The target is the N-terminal SAM-like domain of a phage integrase from Bacillota.

Target sequence: MAIEILKDFEEYLIKEGKMQKTIISYTGDVKMFLDYLKDKGIAFNGNLNRFYITSYKDHLLKENYTISTINKKINSLNAFNQFLILNGLCHERVLAPNKDKIKIAK

Starting minibinder sequence: QSSESFSAEEFEEVLKKMMKKVERAFEKNPDLFTPEEKESIRREAESFMAAFRQGAKEKKAGSKSITPREMFDLFDRTMERLVEEAAAQ

Predicted structure:
């Protein structure tokens, strides 16, 4: 299930006309997220959940990823959320970039 | 536990604890969520539990098992962050 979903997401990005660099970046970020869920014992069926996103963000902060890097990953997950909705696997928009991105202090 | 990571009894007990945690968060933060948001959070918490139970069934022998306690601790920390993020908006 998760392996096929990630492959379908890659094809979606290609059909959307994304540059190869962007496709590699987005699919890599989504793969890391799905690997996180698997490591925590969560069976992902395509229906995204706010708790998955919140737990992942907490994990990234604890692993000392920069805020800029975390926000880049949120961008990739937002694209993934849209893909899941368009393909009928997810029924709700879970990510809201204005709310889910962490503010960068100046 | 015996031959499964989760018994039906263990699942129900953890689910009850999770839902109590959700309701306590709403009580402590009475203006933080709309009724529609509260309903969505309740559904998502239940779905989160179902995904863990399904994952425990799919794990192979020799893989690390997530205990009911570890699952609740992850949920508890996640709920705290969810509340923190909502309060910061």
């Amino acid at each position: 299930m998760a392996i096929e979903i990630l492959k379908d997401f890659e094809e979606y990005l290609i059909k959307e006309g994304k540059m190869q660099k962007t496709i590699i970046s987005y699919t890599g970020d989504v793969k890391m997220f799905l690997d996180y869920l698997k490591d925590k014992g969560i069976a992902f069926n395509g229906n995204l959940n706010r708790f998955y996103i919140t737990s992942y963000k907490d994990h990234l902060l604890k692993e000392n990823y920069t805020i800029s890097t975390i926000n880049k990953k949120i961008n990739s997950l937002n694209a993934f959320n849209q893909f899941l909705i368009l393909n009928g696997l997810c029924h709700e928009r879970v990510l809201a970039p204005n709310k889910d991105k962490i503010k960068i202090a100046k | 536990q015996s031959s499964e990571s989760f018994s039906a009894e263990e699942f129900e007990e953890v689910l009850k604890k999770m839902m109590k945690k959700v309701e306590r968060a709403f009580e402590k933060n009475p203006d933080l969520f709309t009724p529609e948001e509260k309903e969505s959070i309740r559904r998502e918490a239940e779905s989160f539990m179902a995904a863990f139970r399904q994952g425990a069934k799919e794990k192979k022998a020799g893989s690390k098992s997530i205990t009911p306690r570890e699952m609740f601790d992850l949920f508890d920390r996640t709920m705290e962050r969810l509340v923190e993020e909502a309060a910061a908006q």

All structures and changes in binding described here are computed predictions, not measurements.

Swapping in I66->Y is predicted to leave binding about the same, so the starting design remains the current lead. The binder's loop isoleucine rests against target K40, whereas tyrosine only grazes K40 and G41, suggesting that close packing here matters little.

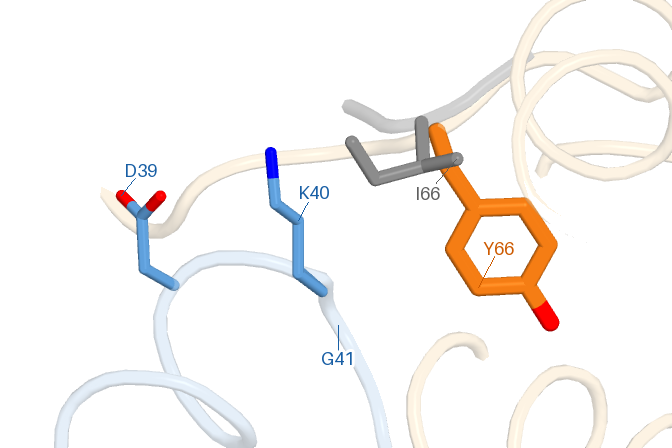
I66->Y near target D39, K40 and G41, with the old side chain gray, the new one orange and target residues blue. These views use one predicted model apiece and draw its polar contacts as dashes; the text counts only contacts that most of the models share.

With F48->Y, G55->K and E85->N, the binder is expected to bind far less avidly. In helix 2, Y48 still meets target F51 and Y52, and K55 now lies against target G41, I42 and A43. In helix 3, N85 gives up the salt bridge to target K57. That loss or the burial of a hydroxyl could be costly, but no mutation is tested alone.

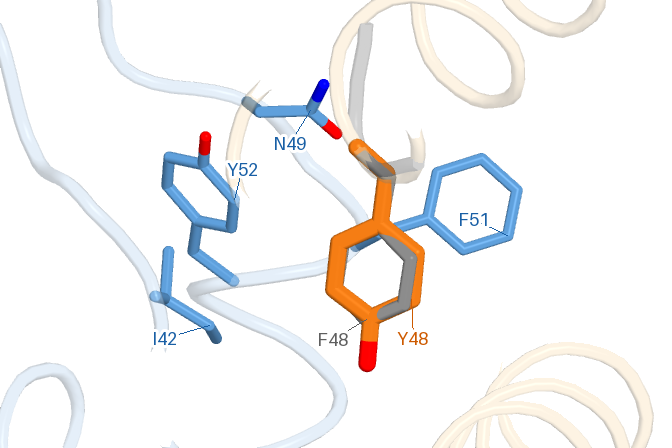
F48->Y with target I42, N49, F51 and Y52.

The E44->Q variant, set against the current lead, is modelled as an equivalent binder and is not kept. Glutamine preserves this helix 2 position's hydrogen bonds to target N49 and R50 and its packing against N49, R50 and F51. Removing the negative charge near target E92 brings no evident gain.

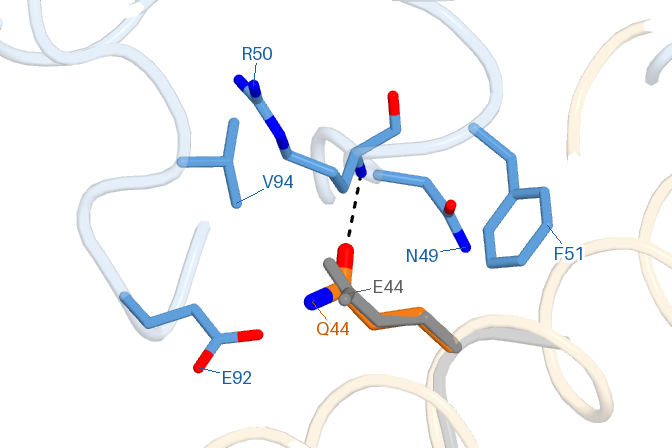
E44->Q with target N49, R50, F51, E92 and V94.

With E44->F, L74->S and Q89->D introduced, predicted affinity falls sharply. In the current lead, E44 hydrogen-bonds to the target R50 backbone, L74 in helix 3 leans on target K40, and the terminal Q89 meets target K99. The variant cannot be placed reliably on the target, so there are no new contacts to explain the result.

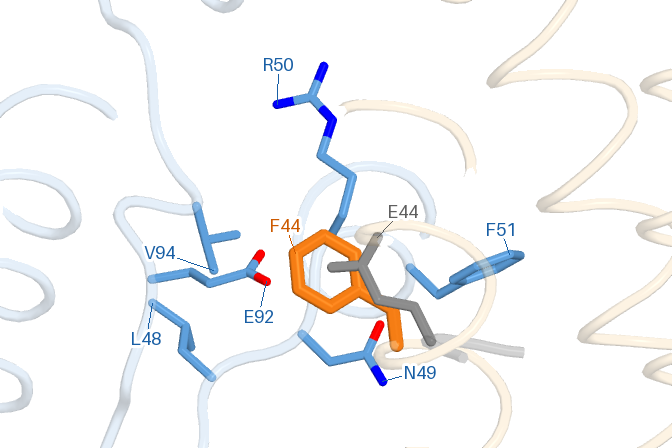
E44->F with target L48, N49, R50, F51, E92 and V94.

The computed verdict on F52->Y, E58->W and T78->V is reduced binding. In helix 2, Y52 loosens the contact with target G41 and I42, while W58 gains packing against target A43. In helix 3, V78 meets target F51, T54 and S55 as threonine does, but binder R77 no longer packs against target D58. The cost cannot be assigned to one mutation.

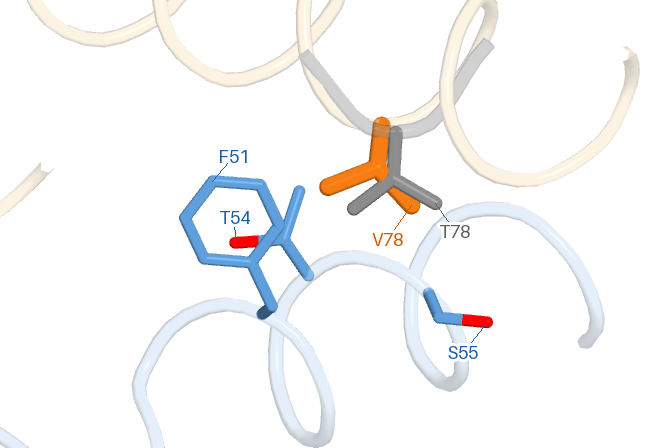
T78->V with target F51, T54 and S55.

Swapping in A51->R is predicted to give a stronger binder, which becomes the current lead. Arginine keeps this helix 2 position's backbone hydrogen bond to target A43, adds another to the A43 backbone, and lies along target A43 and N45. Its length and hydrogen-bond donors probably suit this loop. Elsewhere, binder S40, I41 and E44 gain interactions with target R50, while binder F52 loses its packing against target I42.

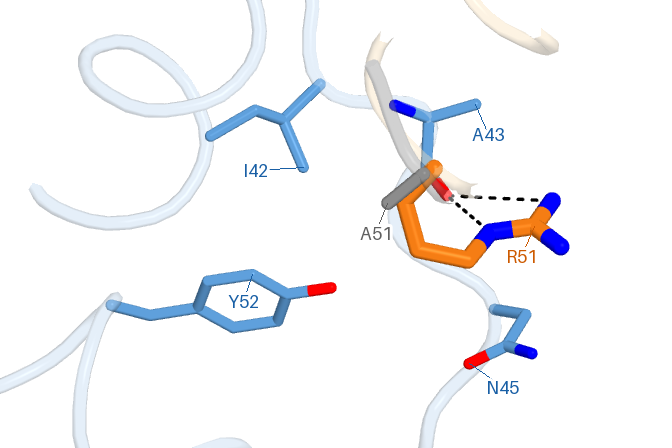
A51->R with target I42, A43, N45 and Y52.

With Q1->S, the binder is expected to bind much as before, and the current lead stands. Neither residue at the binder's N terminus makes lasting contact with the target.

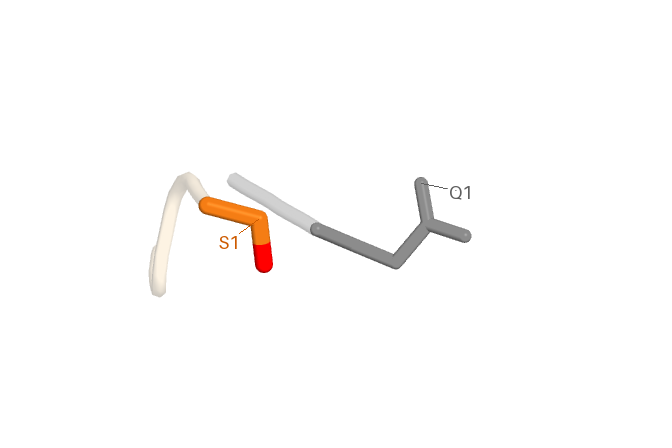
Q1->S, with no target residue near enough to draw.

The T34->S, R77->Q and L82->M variant is a weaker predicted binder than the current lead. Loop position 34 has no stable target contact either way. In helix 3, M82 adds target T54 to leucine's contacts with R50 and F51, but Q77 forfeits the salt bridge to target D58. The missing charge pair is a plausible cause, although packing around target I42 and R50 also shifts.

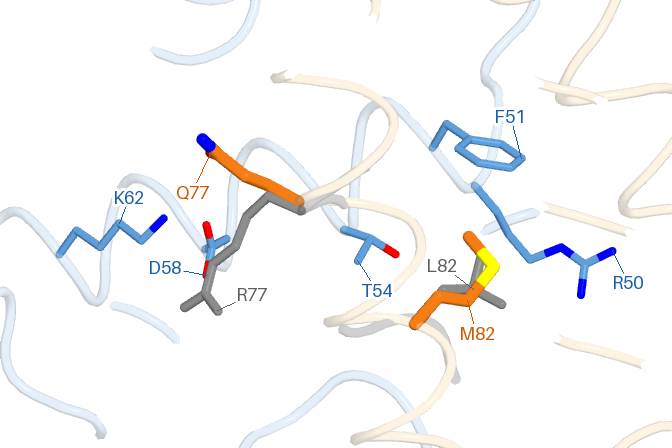
L82->M and R77->Q with target R50, F51, T54, D58 and K62.

With E44->H introduced, modelled affinity holds steady, and the current lead is unchanged. Histidine replaces the like-charge pairing with target E92 by a hydrogen bond, but gives up a salt bridge to target R50. The two effects may cancel.

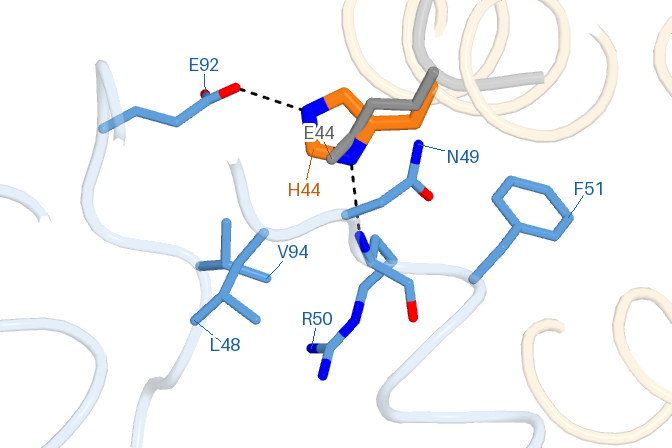
E44->H with target L48, N49, R50, F51, E92 and V94.

The predicted verdict on F52->H is reduced binding. Histidine still meets target G41, and adds packing against I42 and a hydrogen bond to the K40 backbone. However, binder F48 and M71 both lose their packing against target I42, suggesting that a polar ring unsettles this hydrophobic patch.

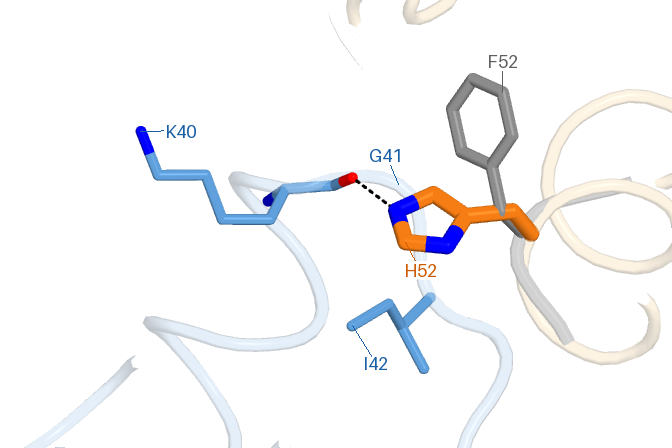
F52->H with target K40, G41 and I42.

Swapping in I41->K, R51->A and E85->R is predicted to leave a far weaker binder. K41 in helix 2 loses isoleucine's packing against target R50 and F51, and A51 retains only the backbone bond to target A43. R85 exchanges the salt bridge to target K57 for a like charge near target R50. The reversion undoes an earlier gain, and the other mutations probably add to the cost.

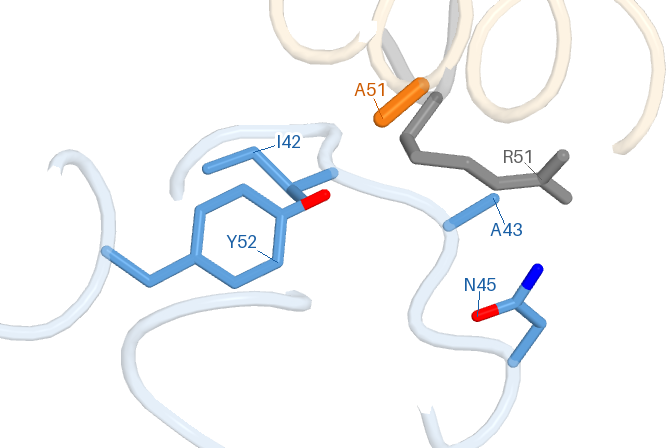
R51->A with target I42, A43, N45 and Y52.

With E44->H, S47->E and K60->A, all in helix 2, the binder is expected to bind more avidly, and all three pass into the current lead. H44 again hydrogen-bonds to target E92. E47 brushes target N45 and N49, where serine brushes only N49, and position 60 has no stable target contact. Since E44->H alone is neutral, the gain seems to need at least one of the others, though the contacts do not show why.

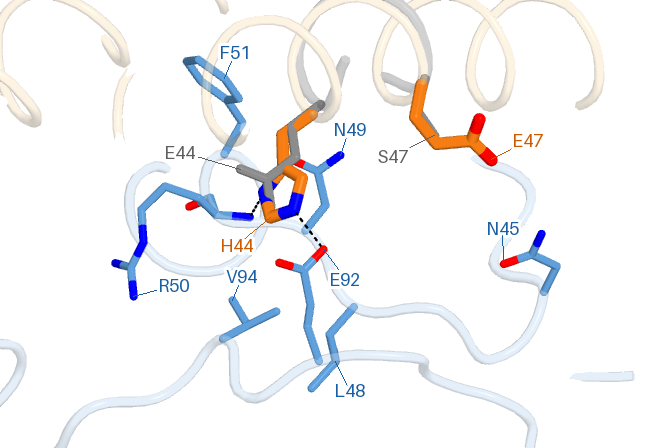
E44->H and S47->E with target N45, L48, N49, R50, F51, E92 and V94.

The A45->G variant, set against the current lead, is modelled as a weaker binder. The alanine methyl group sits against target F51, which glycine scarcely reaches. Glycine may also destabilize helix 2.

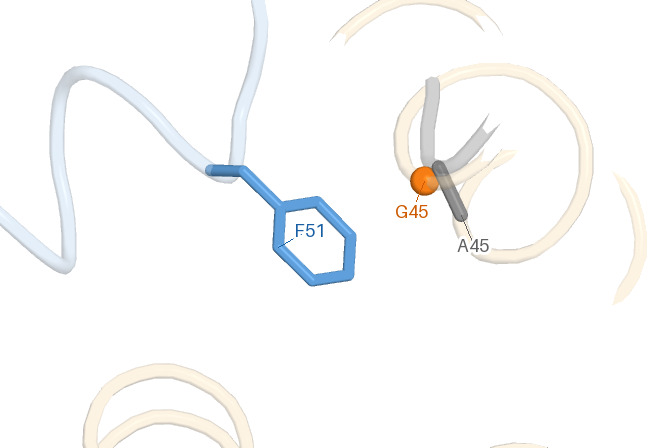
A45->G with target F51.

With F52->H, R77->Q and E84->R introduced, computed affinity falls. H52 only skims target K40, G41 and I42, loosening phenylalanine's contact with G41. Q77 trades the salt bridge to target D58 for a hydrogen bond to target K62, while position 84 in helix 3 makes no lasting target contact before or after. F52->H, unfavorable alone, could account for the decline.

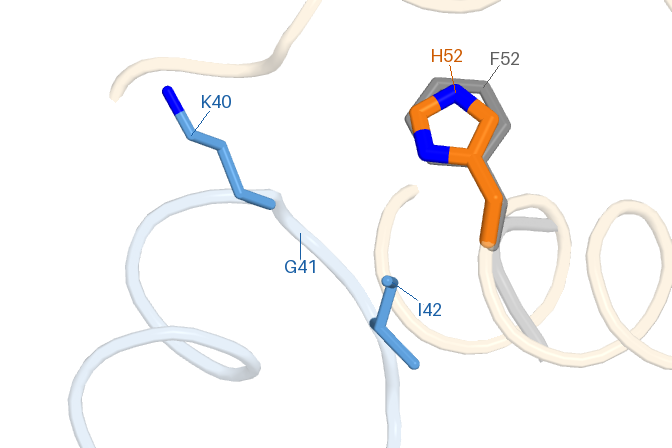
F52->H with target K40, G41 and I42.

The modelled verdict on F52->H, I66->M and R77->Q is reduced binding. M66 preserves the contact with target K40. H52 shifts its packing from target G41 to I42 and bonds to the K40 backbone, while binder F48 loses its hold on target I42. Q77 again lacks the bridge to target D58, so positions 52 and 77 are the likelier causes.

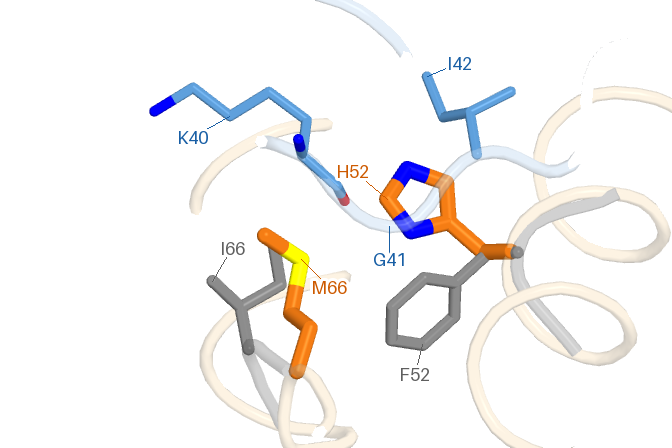
F52->H and I66->M with target K40, G41 and I42.

Swapping in I66->M alone is predicted to give an equally good binder, and the mutation is not kept. Methionine rests against target K40 as isoleucine does, consistent with a tolerant loop position.

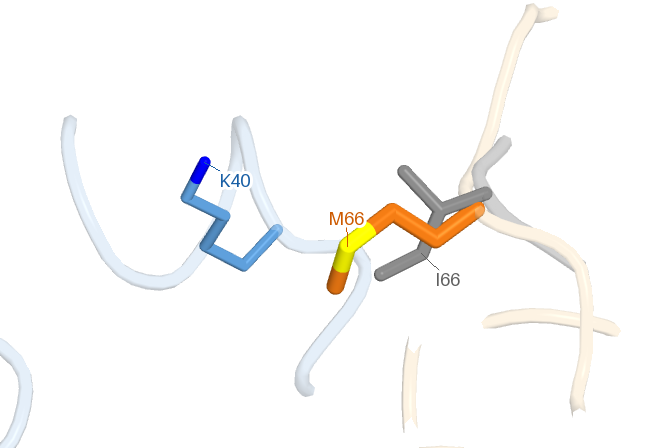
I66->M with target K40.

The best design overall carries E44->H, S47->E, A51->R and K60->A. It is predicted to bind far better than the starting design, with a confidently modelled interface.

Final sequence: QSSESFSAEEFEEVLKKMMKKVERAFEKNPDLFTPEEKESIRRHAEEFMARFRQGAKEKAAGSKSITPREMFDLFDRTMERLVEEAAAQ

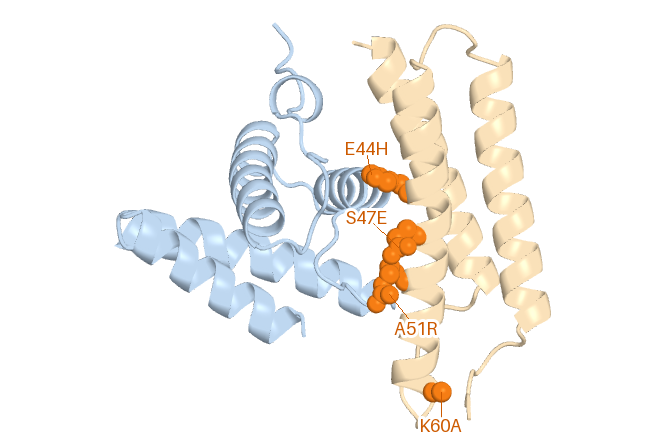
The final complex, with the target pale blue, the binder pale orange and side chains that differ from the start as orange spheres.

The predictions favor a binder that surrounds target F51 with largely nonpolar side chains from two helices: I41, A45, F48, F75, T78, M79 and L82. Along the target loop from G41 to N45, they favor phenylalanine at binder position 52 and arginine at 51, the only mutation to improve predicted binding by itself. Binder position 44 accepts glutamate, glutamine or histidine, all able to bond to the target R50 backbone, and the best result pairs H44 with E47 and A60. Binder position 66 tolerates other bulky side chains.

Around this core, the favored designs keep complementary charges: binder R43 with target E92, binder R77 and R81 with target D58, and binder E85 with target K57. The predictions argue against glycine at binder position 45 and histidine at 52. Removing the salt bridges at 77 or 85, or placing a charge at 41, also looks unfavorable, although that evidence comes only from combined mutations.